Changing an antibody Fv against Pcc1, side chain by side chain

The target is the archaeal transcription factor Pcc1.

Target sequence: MMCLEADERKGIAELKLSKAFYPPKIINNAIKQFKGVKITKKEANGYFHITMKCENSSAEKLALEFCNYVLASMKTSLI

Starting antibody Fv: VH: QVQLKESGPDLVQPSQTLSLTCTVSGFSLTDYDVHWVRQPPGKGLEWVGTLESDGDEYYNSALKSRLSISRDTSKNQVFLKLSSLETEDTAMYYCTRYAAYYRFFGGMDYWGQGTSVTVSS VL: DIQMTQTTSSLSASLGDRVTFSCRASQDIRSGLNWYQQKPDGTVKLLIFYADDLQSGVPSRFSGSGSGTDYSLTIANLEQEDFATYFCQQRRSYPLTFGSGTKLEIK

The two are predicted to dock like this:
């Protein structure tokens, strides 16, 4: 359902999230909540492709925090 | 309309320096790295190198000592210099783009048509 | 440096056939593997990235698979435009490296 790649040298993390599992509203809200991080999203082949650029933190750690926020949001969503 | 176009001399002599230009349009050199790839006649693709948008240089190990890649972002140009030319440097030279932000979940999605370079005395 | 091996230099097949191309890496590349098509006129097109992700605009008859060191490209229901040379490329680490290519010829 999810793949994570990180390049700590560049401070970049890349996420591949299945649209079948992760609702668009949850993803869009999570992107809004992660201030101070440049996040880009594109959609292709049934996936959200998320890129995160971080200057001051581990890229992998930040991407894992994003994923945890998404999962927590799905747990508390109205359904 | 993403485009890349290679230009430079088609015939050069051994020991000279090859100078090629890749002119791009439809995208920014701050969002995409340009890579050079070459193909000797009748052979496969060989990655030559790149100057990444943050200034990091990566070159093919066999060419590294003779190779320089630079750019002029304001002119949408990327330059390849290969010194001390040998006949084995005869190839089709391509420039191609690679997204700076989708390094693993992407690839070389647009290629130039290539420019033929012959190294012969 | 990571070496990419495509041991088959050419394949012959007919329209409508299913063909599979193989690619092996000298070390684990954790799905950091792209596939390219080169037409006889020299034009190059990205087909598959990250082992099995289909590039936008590429027909669904193309698919990728594999993990670790062993990867495959499959074309189902071959069409005339599919007769070309296919290269794998690793994107795990610099220097980037291509396989030697497999030419698909019409039988």
């Amino acid at each position: 359902m999810m793949c994570l790649e990180a390049d700590e040298r560049k401070g970049i993390a890349e996420l591949k999230l299945s649209k079948a599992f992760y609702p668009p509203k949850i993803i869009n809200n999570a992107i809004k909540q992660f201030k101070g991080v440049k996040i880009t999203k594109k959609e292709a082949n049934g996936y959200f492709h998320i890129t995160m650029k971080c200057e001051n933190s581990s890229a992998e750690k930040l991407a894992l925090e994003f994923c945890n926020y998404v999962l927590a949001s799905m747990k508390t969503s109205l359904i | 309309q993403v485009q890349l176009k290679e230009s430079g001399p088609d015939l050069v002599q051994p020991s000279q320096t090859l100078s090629l230009t890749c002119t791009v349009s439809g995208f920014s050199l701050t969002d995409y790295d340009v890579h050079w790839v070459r193909q000797p006649p009748g052979k496969g693709l060989e990655w030559v190198g790149t100057l990444e948008s943050d200034g990091d240089e990566y070159y093919n190990s066999a060419l590294k000592s003779r190779l320089s890649i630079s750019r002029d972002t304001s002119k949408n140009q990327v330059f390849l210099k290969l010194s001390s030319l040998e006949t084995e440097d005869t190839a089709m030279y391509y420039c191609t783009r690679y997204a700076a932000y989708y390094r693993f979940f992407g690839g070389m999605d647009y290629w130039g048509q290539g420019t033929s370079v012959t190294v012969s005395s | 440096d990571i070496q990419m091996t495509q041991t088959t230099s050419s394949l012959s097949a007919s329209l409508g056939d299913r063909v599979t191309f193989s690619c092996r890496a000298s070390q684990d590349i954790r799905s950091g593997l792209n596939w390219y098509q080169q037409k006889p006129d020299g034009t190059v097109k990205l087909l598959i990235f990250y082992a099995d992700d289909l590039q936008s605009g590429v027909p669904s008859r193309f698919s990728g698979s594999g993990s670790g060191t062993d990867y495959s490209l499959t074309i189902a229901n071959l069409e005339q435009e599919d007769f070309a040379t296919y290269f794998c490329q690793q994107r795990r680490s610099y220097p980037l490296t291509f396989g030697s290519g497999t030419k698909l010829e019409i039988k």

Every structure and binding effect described here is a computed prediction, not a measurement.

The first design makes the framework change light F49→Y (numbering is sequential along each chain). The phenylalanine only grazes target H49. The change is predicted to strengthen binding, and this becomes the working design. Tyrosine keeps the ring and adds a hydroxyl, and its new hydrogen bond to target N45 is the likely source of the gain.

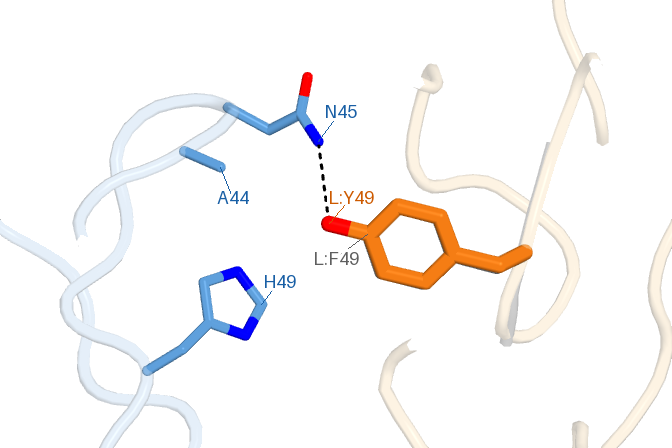
Light F49→Y near target A44, N45 and H49, with the old side chain gray, the new one orange and target residues blue. Each close-up shows one of several predicted models, with close polar atoms joined by dashes; the discussion ignores those that don't recur across predictions.

Next come heavy Y58→G, heavy Y102→W and light D53→E. Heavy Y58 lies against target R9 and hydrogen-bonds to it, heavy Y102 in CDR-H3 hydrogen-bonds to target T40, and light D53 in CDR-L2 forms a salt bridge with target K16. Together the changes are predicted to strengthen binding, and all are carried forward.

The glycine makes no lasting contact, but the tryptophan spreads over target T40, K42, H49, I50 and T51. The longer glutamate keeps the salt bridge and adds hydrogen bonds to target N45 and H49, while light Y49 loses its bond to N45. Broader packing and longer reach may both help, though their shares cannot be separated.

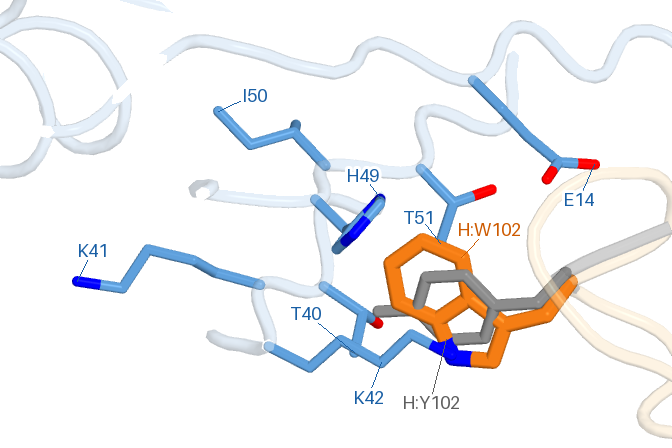
Heavy Y102→W with target T40, K42, H49, I50 and T51.

Heavy W102→K puts a flexible, positive side chain in place of the ring covering that patch. Binding is predicted to weaken, so the tryptophan stays. The lysine rests only on target H49, the antibody shifts, and heavy R103 loses its salt bridge to target D7. A slim chain probably cannot cover these strands as a broad ring does.

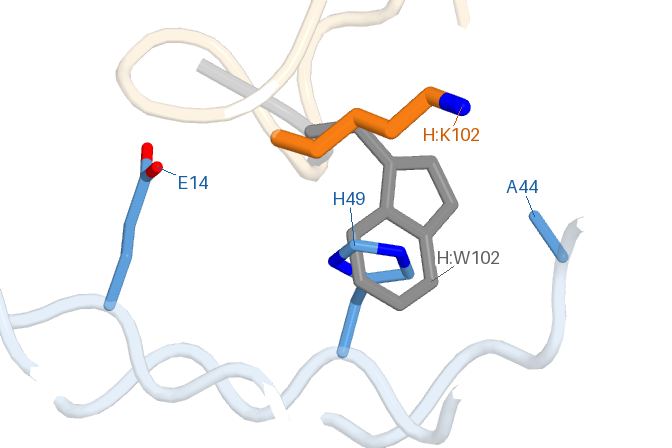
Heavy W102→K near target E14, A44 and H49, with the old binder laid onto the new pose.

Light Y49→R replaces a ring now in light contact with target K42, A44, N45 and H49. The prediction is much weaker binding, and the tyrosine is retained. The variant cannot be placed reliably on the target, so its contacts are unknown. A positive charge near target K42 may be unwelcome where both uncharged rings are tolerated.

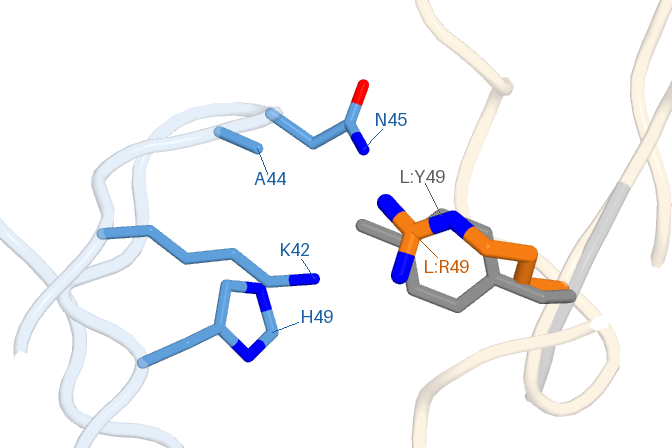
Light Y49→R laid onto the earlier pose, beside target K42, A44, N45 and H49.

In CDR-H3, heavy Y101→T shrinks a residue that leans on target K53 and makes a backbone hydrogen bond to target T51. This is predicted to strengthen binding, and threonine joins the working design. The backbone bond survives while the K53 contact disappears. The ring thus seems dispensable, although the contacts do not explain the gain.

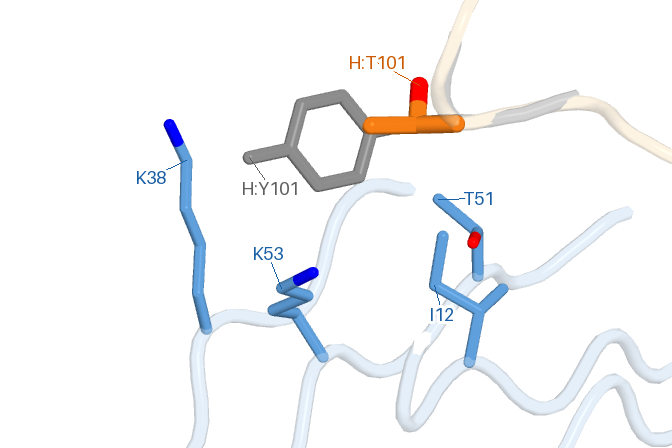
Heavy Y101→T with target I12, K38, T51 and K53.

Light D52→F exchanges an acid paired with target K16 for a hydrophobic ring. A large weakening of binding is predicted, and the change is dropped. The phenylalanine finds no stable partner, heavy T101 loses its bond to target T51, and heavy W102 comes away from target K42 and I50. The aspartate may help position the antibody well beyond its own salt bridge.

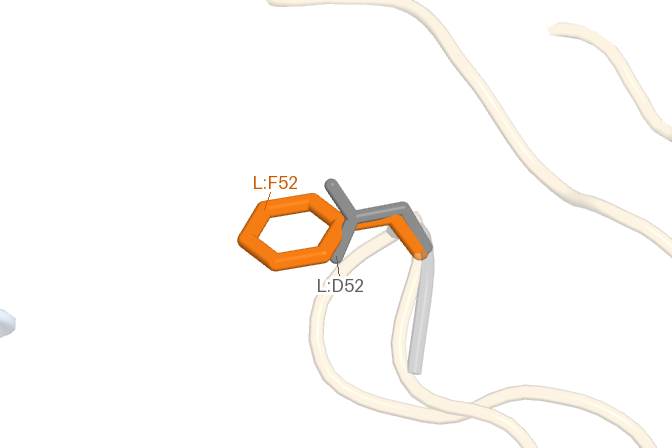
Light D52→F with the old binder laid onto the new pose and no target residue close enough to draw.

Heavy F105→A trims a ring nestled among target E5, E14, L15, K16 and H49, at a position that also makes backbone hydrogen bonds to target E14 and K42. It is predicted to weaken binding greatly, so phenylalanine remains. No dependable bound arrangement emerges. Alanine has the same backbone groups, which suggests that the ring's packing is what seats this part of the loop.

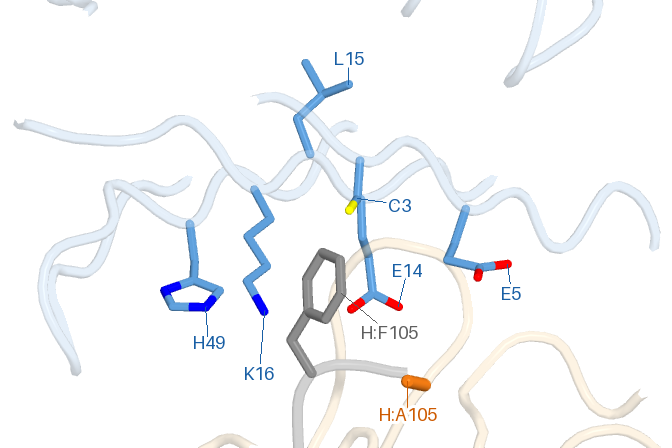
Heavy F105→A laid onto the earlier pose, among target C3, E5, E14, L15, K16 and H49.

Another design combines heavy V34→I with two reversions, heavy T101→Y and light Y49→F. The valine has no regular target contact, the threonine has its backbone bond to target T51, and the tyrosine skims target K42, A44, N45 and H49. Predicted binding is essentially unchanged, and the working design stands.

The isoleucine also stays off the target. Heavy Y101 keeps the backbone bond and touches target I12 and K53, while light F49 just brushes target N45. Undoing two earlier gains costs little here, perhaps because their value depends on the surrounding sequence or because the isoleucine compensates.

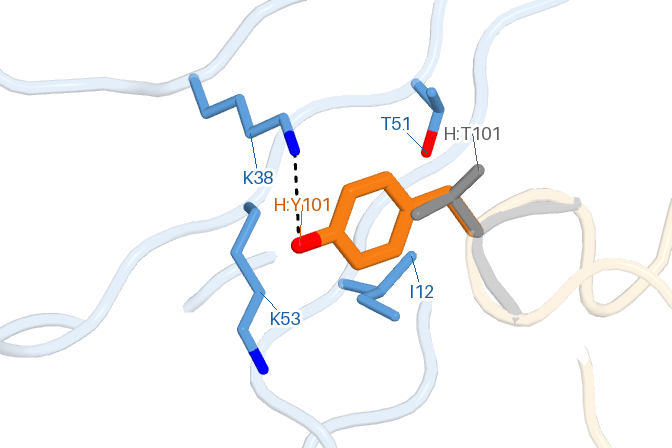
Heavy T101→Y with target I12, K38, T51 and K53.

In CDR-L3, light R92→Y replaces an arginine that forms a salt bridge with target E5. Binding is predicted to weaken sharply, and the arginine is kept. How the variant would sit is uncertain. Tyrosine can donate a hydrogen bond but cannot balance the glutamate's charge, a plausible reason for the loss.

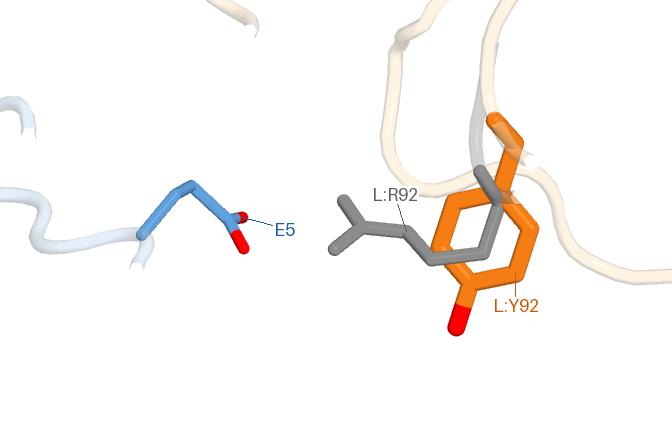
Light R92→Y beside target E5.

Light R30→G removes a CDR-L1 side chain that scarcely reaches target E5. This is predicted to weaken binding substantially and is not adopted. The glycine's contact is equally marginal, while heavy F105 loses its backbone bond to target K42 and light E53 no longer rests against target H49. Direct contacts explain little here. The arginine may attract target E5 from a distance, or glycine may loosen the loop.

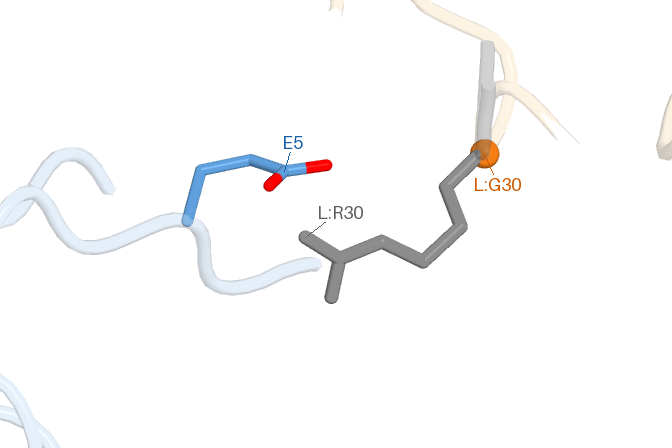
Light R30→G beside target E5.

Heavy E52→Y, A100→W and W102→S are made together. In the working design, the glutamate forms salt bridges with target R9 and K10, the alanine grazes target I12, and the tryptophan covers target K42, H49, I50 and T51. The set is predicted to weaken binding severely and is discarded. With no trustworthy model of the complex, lost charge pairing, crowding at heavy position 100 and lost packing all remain possible causes.

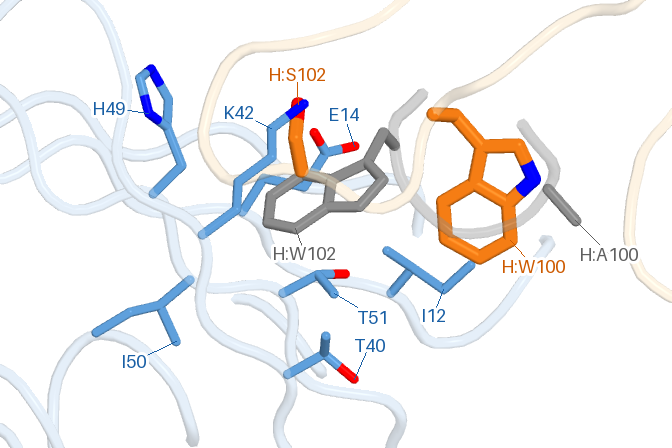
Heavy W102→S and A100→W laid onto the earlier pose, near target I12, K42, H49, I50 and T51.

The next design carries heavy V34→M, heavy W102→E and light E53→D. The valine lacks a steady target partner, the tryptophan covers the patch around target H49, and the glutamate engages target K16, N45 and H49. Weaker binding is predicted, leaving the working design as it is.

The methionine makes no lasting contact. Heavy E102 gains a salt bridge to target K42 but gives up the ring's packing, and light D53 holds target K16 without bonding to N45 or H49. Light D52 also loses its salt bridge. The new charge pair apparently fails to repay these combined losses.

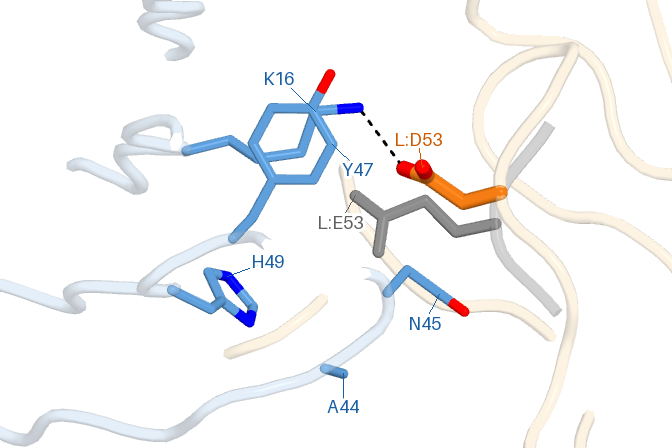
Light E53→D with target K16, A44, N45, Y47 and H49.

Heavy F105→W, light D52→L and light R92→S alter the ring lying across target E14, L15 and K16, along with the salt-bridge partners of target K16 and E5. The combination is predicted to weaken binding greatly, and none of it is kept. Its placement on the target is unresolved. Both light positions have already fared poorly without their charges, so the result cannot tell us whether tryptophan alone would fit.

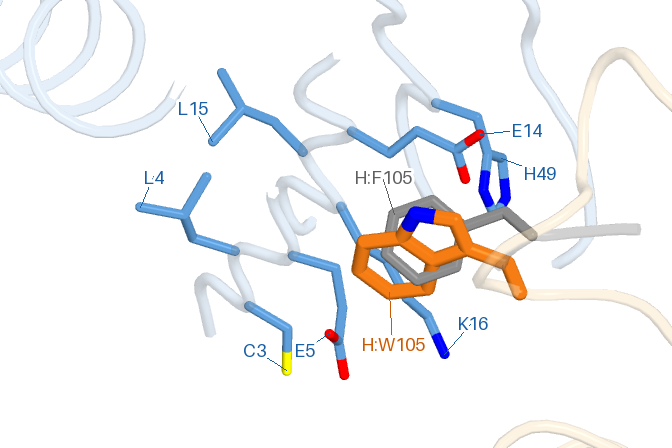
Heavy F105→W among target C3, E5, E14, L15, K16 and H49.

Heavy F105→S puts a small polar group where the ring meets target E5, E14, L15, K16 and H49. Far weaker binding is predicted, and phenylalanine keeps its place. The modelled complex is too uncertain to supply contacts. As with alanine, the likely problem is missing hydrophobic bulk, for which a hydroxyl is no substitute.

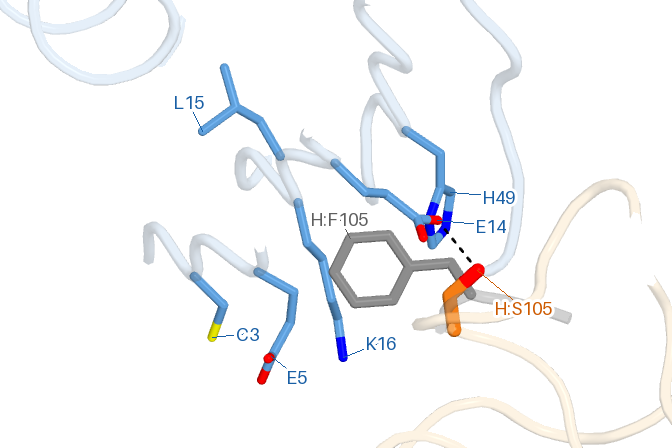
Heavy F105→S among target C3, E5, E14, L15, K16 and H49.

Heavy E52→Y and heavy D54→Y come with light L54→G. The glutamate pairs with target R9 and K10, the aspartate pairs with K10, and the leucine makes a backbone hydrogen bond to target N45. These changes are predicted to weaken binding markedly and are set aside. No reliable pose results. Stripping acids from CDR-H2 probably spoils its match to the basic target loop, though added flexibility from glycine could contribute.

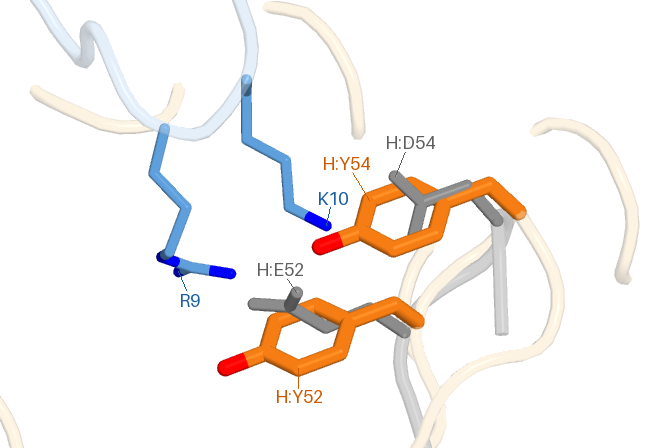
Heavy D54→Y and E52→Y laid onto the earlier pose, beside target R9 and K10.

Heavy E52→R, made alone, reverses a charge that pairs with target R9 and K10. It is predicted to weaken binding by a wide margin, so glutamate stays. The variant has no convincing placement, but repulsion between arginine and the basic loop is a reasonable inference. It fits the poor showing of both combinations with an uncharged tyrosine here.

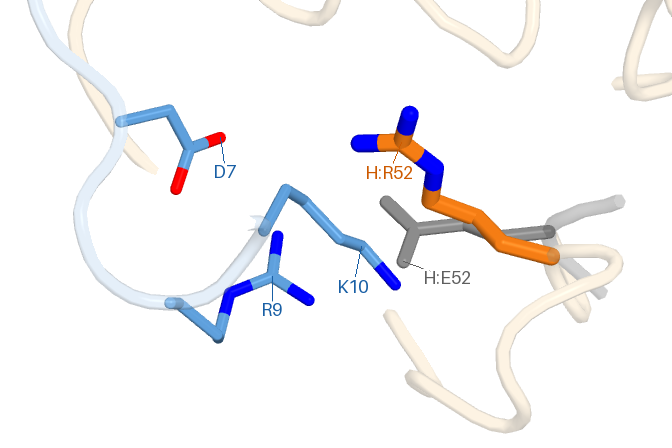
Heavy E52→R laid onto the earlier pose, near target D7, R9 and K10.

The best design overall is the working design carrying heavy Y58→G, Y101→T and Y102→W with light F49→Y and D53→E. Together these are predicted to strengthen binding greatly over the start, and the interface is modelled with confidence.

Final antibody Fv: VH: QVQLKESGPDLVQPSQTLSLTCTVSGFSLTDYDVHWVRQPPGKGLEWVGTLESDGDEGYNSALKSRLSISRDTSKNQVFLKLSSLETEDTAMYYCTRYAATWRFFGGMDYWGQGTSVTVSS VL: DIQMTQTTSSLSASLGDRVTFSCRASQDIRSGLNWYQQKPDGTVKLLIYYADELQSGVPSRFSGSGSGTDYSLTIANLEQEDFATYFCQQRRSYPLTFGSGTKLEIK

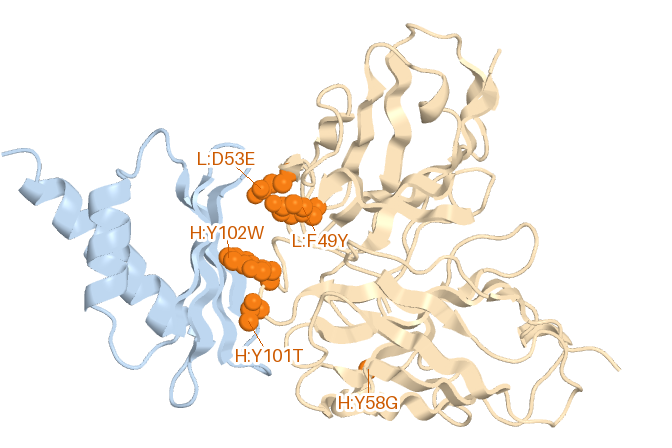
The whole final complex, with the target pale blue, the binder pale orange and side chains that differ from the start as orange spheres.

Against Pcc1, the predictions favor an aromatic CDR-H3 lying on the target's strands. Heavy F105 supplies a ring among target E5, E14, L15, K16 and H49, with heavy F104 alongside, and heavy W102 supplies a broad face over target K42 and H49 to T51. Backbone hydrogen bonds tie heavy R103, F104 and F105 to target E14. Heavy position 101 bonds similarly to target T51 and accepts threonine or tyrosine, with threonine ahead when compared alone.

Around this core, they favor complementary charges: acids at heavy 52, 54 and 56 for target R9 and K10, acids at light 52 and 53 for target K16, and arginines at light 92 and heavy 103 for target E5 and D7, respectively. Glutamate at light 53 also reaches target N45 and H49, although its benefit is never isolated. Light Y50 and L54 add hydrogen bonds to target E5 and N45.

The predictions argue against shrinking heavy F105, trading heavy W102 for a small or charged side chain, and removing or reversing the paired charges. They also favor keeping arginine at light 30 and an uncharged ring at light 49, even though both hardly touch the target.